The target was a protein containing an AMP-binding enzyme C-terminal domain, and the binder was an antibody Fv with a heavy chain (HC) and a light chain (LC).

Target sequence: MILSSGFNVYPREIDEVMYTHPKVLRACAVGVPDEKRGESVKLFIVLKPGATMTESEAIDYCKVRLSAYKVPKYVEFIDELPLTAIGKPDRKVLKQRELEKLKS

Starting antibody: VH: EVQLVQSGAEVKKPGESLNISCKASGYSFTDHDIAWVRQLPGKGLEWMGIILLRISITRYSPSFQGQVTISADKSISTAYLQWRSLKASDSAVYYCARDPLPNPGSDLWGRGTLVTVSS VL: QSVLTQPPSVSGAPGQRVTISCAGSSSNIRAGDDVYWYQQLPGTAPKLLIYGNNERPSGVPDRFSGSKSGTSASLAITGLQAEDEADYYCQSDGGSPNDLVVFGTGTKVTVL

Predicted starting complex, target first:
Amino acid sequence: MILSSGFNVYPREIDEVMYTHPKVLRACAVGVPDEKRGESVKLFIVLKPGATMTESEAIDYCKVRLSAYKVPKYVEFIDELPLTAIGKPDRKVLKQRELEKLKS
Amino acid sequence: EVQLVQSGAEVKKPGESLNISCKASGYSFTDHDIAWVRQLPGKGLEWMGIILLRISITRYSPSFQGQVTISADKSISTAYLQWRSLKASDSAVYYCARDPLPNPGSDLWGRGTLVTVSS
Amino acid sequence: QSVLTQPPSVSGAPGQRVTISCAGSSSNIRAGDDVYWYQQLPGTAPKLLIYGNNERPSGVPDRFSGSKSGTSASLAITGLQAEDEADYYCQSDGGSPNDLVVFGTGTKVTVL
Repeated sequence: MILSSGFNVYPREIDEVMYTHPKVLRACAVGVPDEKRGESVKLFIVLKPGATMTESEAIDYCKVRLSAYKVPKYVEFIDELPLTAIGKPDRKVLKQRELEKLKS
Repeated sequence: EVQLVQSGAEVKKPGESLNISCKASGYSFTDHDIAWVRQLPGKGLEWMGIILLRISITRYSPSFQGQVTISADKSISTAYLQWRSLKASDSAVYYCARDPLPNPGSDLWGRGTLVTVSS
Repeated sequence: QSVLTQPPSVSGAPGQRVTISCAGSSSNIRAGDDVYWYQQLPGTAPKLLIYGNNERPSGVPDRFSGSKSGTSASLAITGLQAEDEADYYCQSDGGSPNDLVVFGTGTKVTVL
């Protein structure tokens, strides 16, 4: 659960929306620290081979399908998602990586 | 109708091979994952492994790595669980279950396949 | 190495509340991990009862509720009914590959 501006944001709901996009292979939303909101939503996307997408396209796709407070503030495109032992996206690993970026 | 239809009960001897099947219908097979779960007589559920159909990757529980093979034929929407050489300790009910992306929660289950291995 | 430990059995009279614990450790239920619950009626396949710690699939009565705190999860059944007599399993969404524990040990609920 992500706590953004006093709202509970469940990252699974964002992932499920993105999985409906024809260009998306996998997706994983996490909370990252935000001075004003407490946390903000960052969405990681793995695209299908040969597909292209902009951050704006991903955010716009979410805007028409999610309440405004659930829409990602940031989008990052990556080649692979870290996976749990049962093969599902590992949010904890992604969040830890983002926290380490902020320390540098 | 959205369902997983498993192959019928099997009676086998130790050392024989076995391939049991799980046929999906009523949904887009490649947009979900298929997990296999063992239940020994009178015991709880044991997660064996999963095939991630969108990216064609298989993951196994350490207890089952090397003991079984999980595969699928996307053209007929069917997942498989295979033994090269059965043991009496493999006697159990085996379930296939659908996991929605991205979640591991199994929202659709087959009826189970009873496998009896005895001499 | 830890397991997801559940009490072997719990019981209650019709209309009562029962709870089922799912005790893990930091190696198998981490703070960011989700917990799932399944109901297995006698002689049938398991059925998803709770996903994402506290969400109910369509068709699951609201007398079933889930919660998670730290490395532990709990399933509550209020207004216990005879048809609730079943085995219940928790499931984690998995930690690291080296410490994989997916299903809990299971709890038989008996309605008195």

Numbering runs sequentially along each chain, and residues without an HC or LC label belong to the target. The site took in a helical face bearing Arg12, Asp15, Glu16 and Tyr19, a stretch from Val24 to Arg26 with Lys48 nearby, and a loop from Leu83 to Asp90, followed by Lys92. All structures and outcomes here were computed, and none was measured. Each variant was compared with the baseline, the best design up to that point.

## Variant 1

HC Leu52 to Ile, HC Asp99 to Arg and LC Pro97 to Asn sharply reduced predicted binding. HC Leu52 had rested on Gly87, HC Asp99 had formed a salt bridge with Lys88, and LC Pro97 had grazed Ala85. No reliable pose emerged, but putting a positive charge beside Lys88 was a plausible liability.

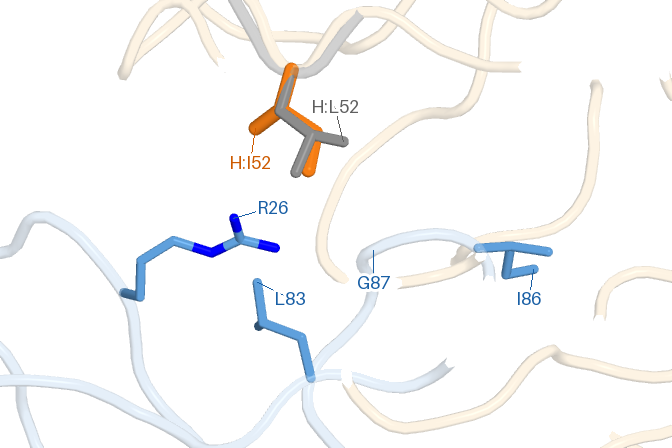
HC Leu52 to Ile is overlaid on the earlier pose near Ile86 and Gly87, with the old side chain gray, the new orange and target residues blue. Each close-up shows one of several predicted models, with close polar atoms joined by dashes; the description keeps to bonds found in a majority of the models.

## Variant 2

With HC Arg54 to Ile and HC Leu101 to Val, predicted affinity decreased steeply. The arginine had hydrogen-bonded to the backbone of Tyr19, Val24 and Leu25, while the leucine lay against Tyr19. The variant could not be placed confidently, though isoleucine's side chain cannot supply such bonds.

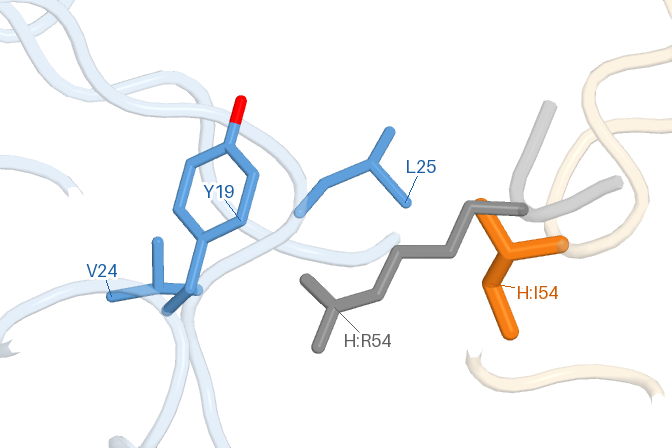
HC Arg54 to Ile is overlaid on the earlier pose beside Tyr19, Val24 and Leu25.

## Variant 3

HC Pro104 to Ala, LC Gly52 to Tyr and LC Leu100 to Met were predicted to destabilize the complex. HC residue 104 left Ile86 and Lys88 for Arg12, while the new tyrosine and methionine only brushed the target. LC Arg30 also lost its salt bridge with Asp90. Looser packing on the target loop may have contributed.

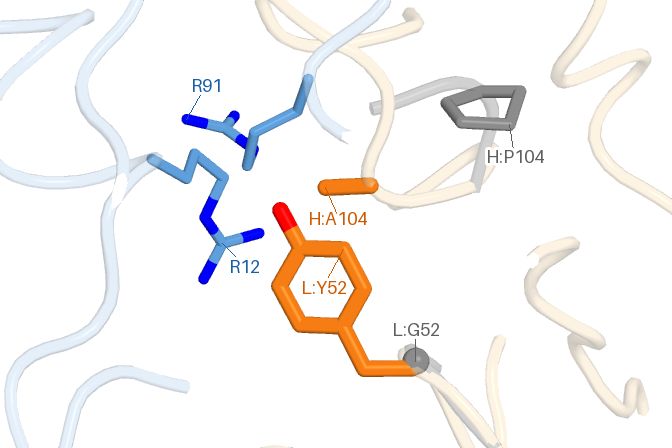
HC Pro104 to Ala and LC Gly52 to Tyr appear near Arg12 and Arg91, with the old binder overlaid on the new pose.

## Variant 4

Combining HC Asp33 to Thr, HC Leu52 to Thr and HC Leu101 to Tyr was computed to be highly unfavorable. The mutations removed a salt bridge to Lys88 and altered the side chains covering Gly87 and Tyr19. Without a trustworthy pose, their effects could not be separated.

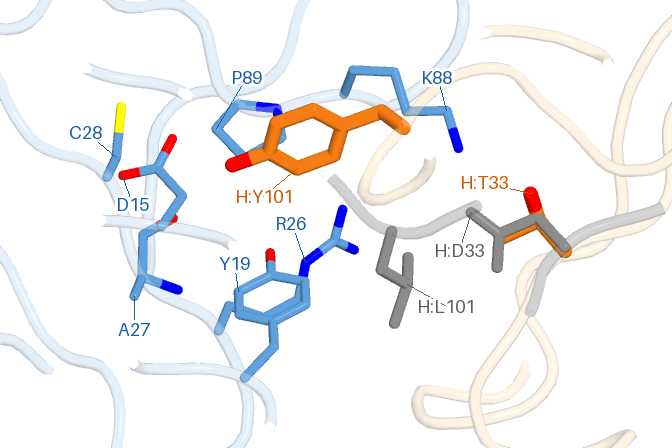
HC Leu101 to Tyr and HC Asp33 to Thr are overlaid on the earlier pose near Tyr19, Arg26 and Lys88.

## Variant 5

HC Pro100 to Lys, HC Pro102 to Thr and LC Gly95 to Ser improved predicted binding, and all were carried forward. In CDR-H3, a proline that had only skimmed Lys88 gave way to a lysine that paired with Glu16 and made a backbone hydrogen bond to Lys88. HC Thr102 kept the packing on Asp15 and Tyr19 and hydrogen-bonded to Glu16. LC Ser95 traded a backbone bond with Ala85 for a hydrogen bond to Lys92. Engaging the acidic Glu16 may have outweighed the loss of HC Asp99's salt bridge.

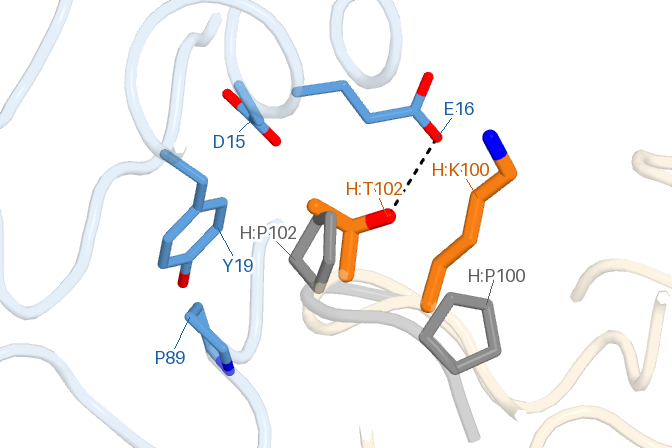
HC Pro102 to Thr and HC Pro100 to Lys are shown with Asp15, Glu16, Tyr19 and Pro89.

## Variant 6

The modelled interaction became much weaker with HC Arg59 to Leu and HC Lys100 to Arg. HC Arg59 had bonded to the Ala85 backbone and leaned on Ile86, and HC Lys100 had paired with Glu16. Position 100 kept its charge, making position 59 a reasonable suspect, but no dependable pose was available to check this.

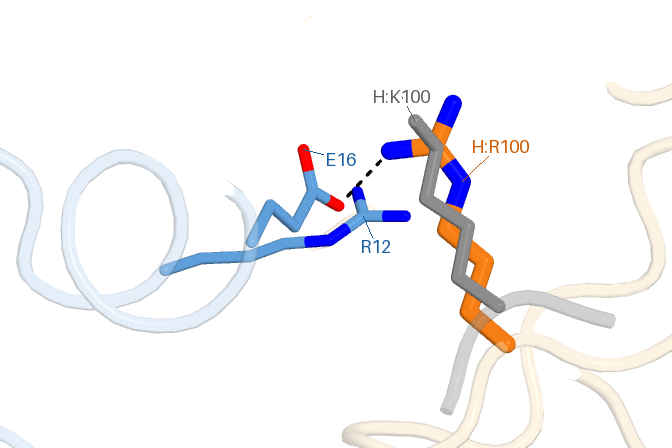
HC Lys100 to Arg is shown near Arg12 and Glu16.

## Variant 7

Predicted affinity decreased with HC Leu52 to Gln and HC Lys100 to Asp. The glutamine stayed on Gly87 and added a hydrogen bond to its backbone. The aspartate bonded to Tyr19, but it replaced the Glu16 salt bridge with a pair of neighboring negative charges, the likelier source of the decline.

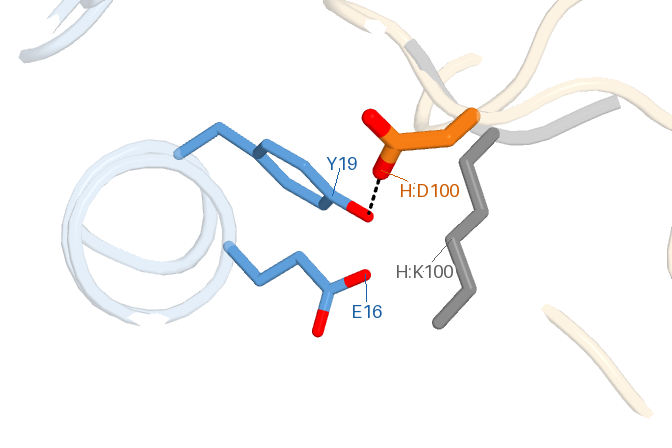
HC Lys100 to Asp is shown with Glu16 and Tyr19.

## Variant 8

HC Arg59 to Trp with LC Gly32 to Leu was predicted to destabilize the complex severely. The arginine had engaged Ala85 and Ile86, whereas the glycine had hardly reached Lys92. As in variant 6, a hydrophobic residue at HC 59 accompanied an uncertain pose, although neither variant isolated that mutation.

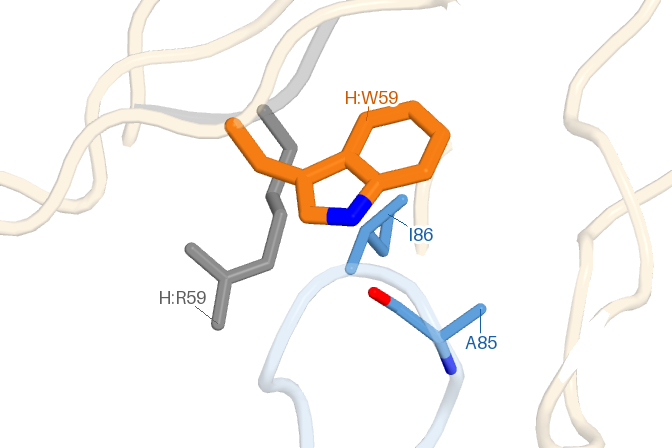
HC Arg59 to Trp is shown beside Ala85 and Ile86.

## Variant 9

HC Asn103 to Asp and LC Leu100 to Gly increased predicted affinity, giving a new baseline. Like the asparagine, the aspartate lay against Arg12, and it added a backbone hydrogen bond to Lys88. Its charge plausibly suited Arg12 despite the nearby Glu16. The glycine gave up most of the leucine's contact with Ala85 and Ile86, suggesting that this packing was dispensable.

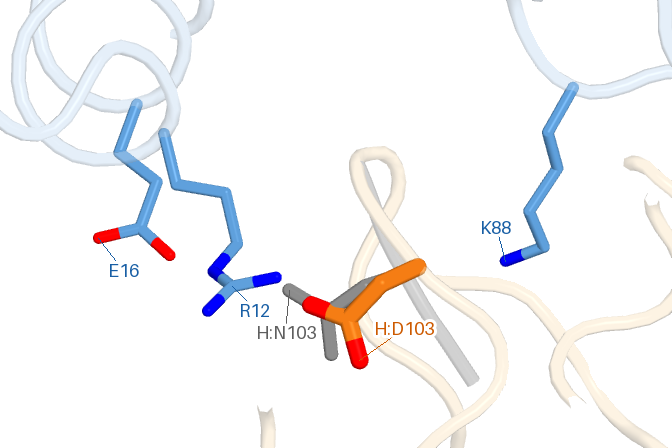
HC Asn103 to Asp is shown with Arg12, Glu16 and Lys88.

## Variant 10

Predicted binding was essentially unchanged by HC Leu52 to Val, LC Tyr51 to Trp and LC Val101 to Ile, so the baseline stood. The aliphatic swaps preserved contact with Gly87 and Ile86, respectively. The larger tryptophan reached Tyr10 and Arg12, but HC Asp103 lost its backbone bond to Lys88, so gains and losses may have cancelled.

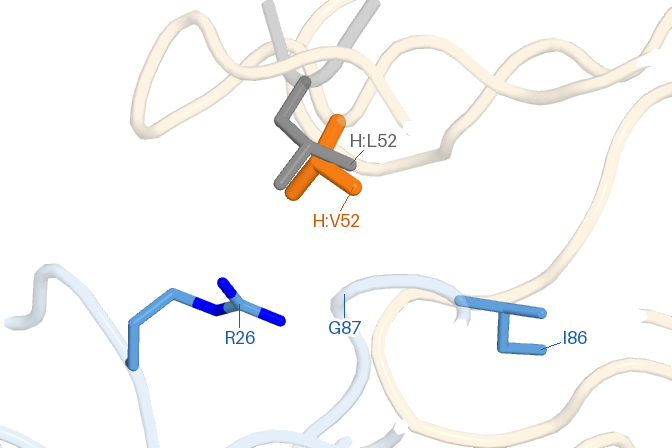
HC Leu52 to Val is shown near Arg26, Ile86 and Gly87.

## Variant 11

In CDR-H2, HC Arg54 to Met and HC Ile55 to Leu weakened the modelled interaction. Methionine still touched Leu25 but lost the arginine's bonds to the backbone of Tyr19, Val24 and Leu25. Leucine extended its packing from Leu25 to Arg26, yet neither new side chain could offer that backbone a polar partner.

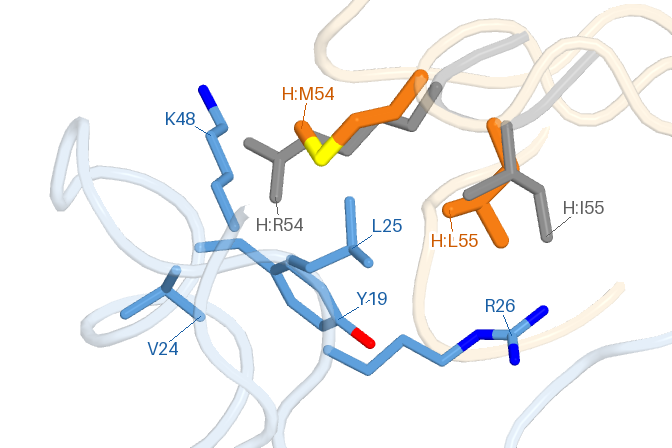
HC Arg54 to Met and HC Ile55 to Leu are shown with Tyr19, Val24, Leu25, Arg26 and Lys48.

## Variant 12

HC Arg54 to Lys, LC Asp34 to Ser and LC Gly100 to Leu greatly reduced predicted binding. Lysine kept the backbone bond to Val24 but not those to Tyr19 and Leu25, and serine forfeited a salt bridge with Arg12. The leucine's renewed packing on Ala85 and Ile86 apparently could not offset these polar losses.

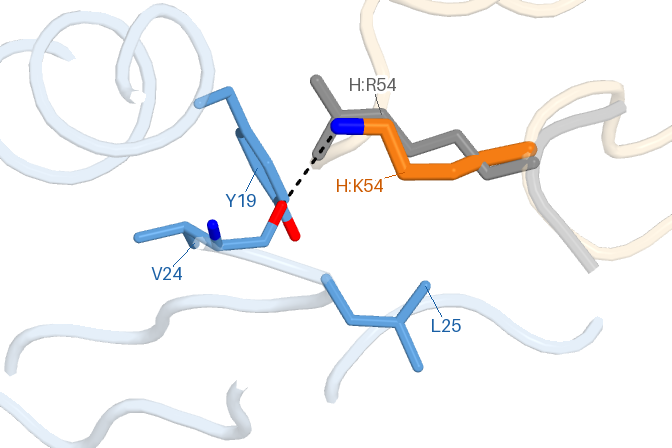
HC Arg54 to Lys is shown with Tyr19, Val24 and Leu25.

## Variant 13

HC Arg54 to Met and HC Ile55 to Gln were computed to be favorable, and both entered the baseline. Methionine again gave up the arginine's hydrogen bonds, this time lying against Leu25 and Lys48. Glutamine packed on Leu25 and Arg26 and hydrogen-bonded to the Leu25 backbone. Variant 11 differed only in having leucine at HC 55, so glutamine made the difference, probably by restoring a polar partner to that backbone.

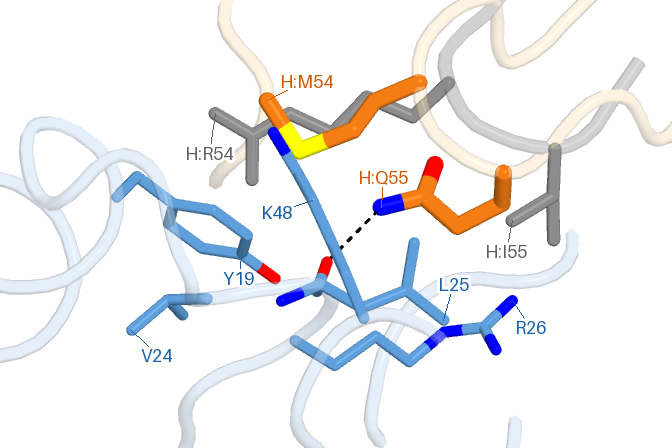
HC Arg54 to Met and HC Ile55 to Gln are shown with Tyr19, Val24, Leu25, Arg26 and Lys48.

## Variant 14

HC Ile57 to Leu and HC Asp99 to Leu left predicted affinity about level and were not kept. Both positions were peripheral before and after, near Arg26 and Lys88 respectively. HC Asp99 had already lost its salt bridge, which may explain why its charge was expendable.

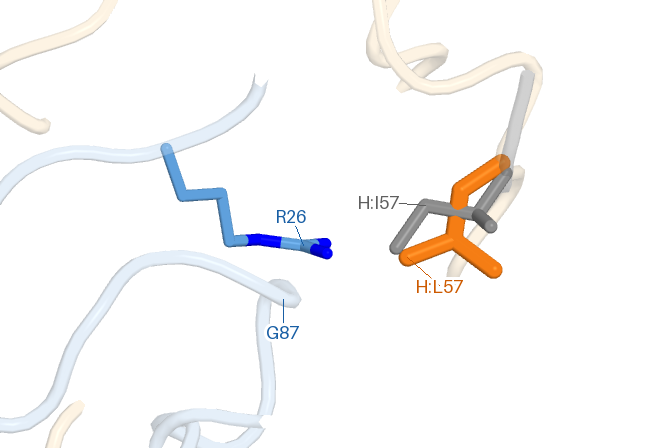
HC Ile57 to Leu is shown near Arg26 and Gly87.

## Variant 15

With HC Leu101 to Ile, HC Thr102 to Asp and HC Asp103 to Pro, the modelled interaction grew far weaker. The pose shifted, and the isoleucine reached beyond Tyr19 to Arg26 and Pro89. The new aspartate put a negative charge beside Glu16, while proline abandoned the Arg12 salt bridge and Lys88 backbone bond that HC Asp103 made in this baseline. HC Asp33 also switched from Lys88 to Arg26, and HC Gln55 lost its bond to Leu25.

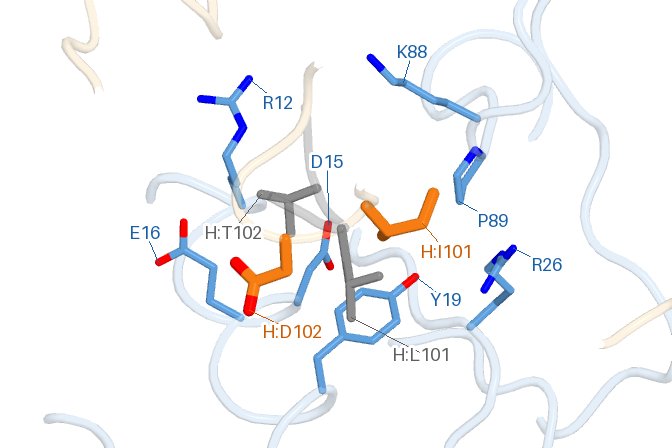
HC Thr102 to Asp and HC Leu101 to Ile are shown among Arg12, Glu16, Tyr19, Arg26 and Pro89.

## Variant 16

Predicted binding was reduced by HC Leu101 to Ala, LC Gly32 to His and LC Asp93 to Val. Histidine and valine, both at previously marginal positions, gained contacts with Lys92 and Ala85, respectively. Alanine still touched Tyr19, though presumably covering less of its ring, and HC Thr102 withdrew from Arg12 and Glu16. The contacts gave no clear single cause.

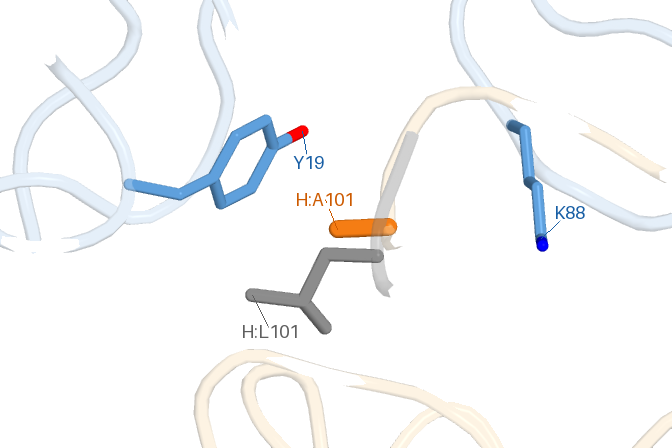
HC Leu101 to Ala is shown with Tyr19 and Lys88.

## What the predictions favored

The best design was variant 13, which also carried the mutations from variants 5 and 9. Its predicted binding was greatly improved over the start, with a confidently modelled interface.

Final antibody: VH: EVQLVQSGAEVKKPGESLNISCKASGYSFTDHDIAWVRQLPGKGLEWMGIILLMQSITRYSPSFQGQVTISADKSISTAYLQWRSLKASDSAVYYCARDKLTDPGSDLWGRGTLVTVSS VL: QSVLTQPPSVSGAPGQRVTISCAGSSSNIRAGDDVYWYQQLPGTAPKLLIYGNNERPSGVPDRFSGSKSGTSASLAITGLQAEDEADYYCQSDGSSPNDGVVFGTGTKVTVL

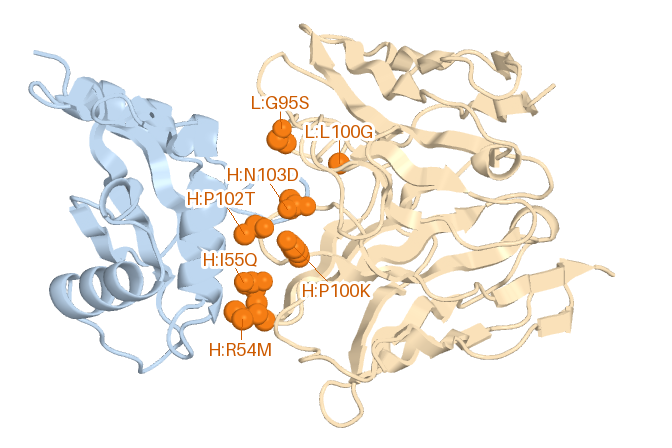
The final complex is shown with the target pale blue, the binder pale orange and side chains that differ from the start as orange spheres.

On the target helix, the predictions favored complementary charges: HC Lys100 for Glu16, and HC Asp103 and LC Glu55 for Arg12. Between the CDR-H3 charges sat hydrophobic HC Leu101, on Tyr19, and small, neutral HC Thr102. At Leu25 they favored packing combined with a backbone hydrogen bond, supplied by HC Met54 and HC Gln55.

On the target loop, Ile86 and Gly87 suited nonpolar contact from HC Trp47, HC Leu52, HC Pro104 and LC Val101, with HC Arg59 alongside. Acidic partners served the lysines: HC Asp33 for Lys88 and LC Asp33 for Lys92.

Although most mutations were tested only in combination, the predictions argued against acids at HC 100 or 102 near Glu16, arginine at HC 99 near Lys88, hydrophobic replacements for HC Arg59, removing Arg12's acidic partners, and leaving the Leu25 backbone without a polar partner.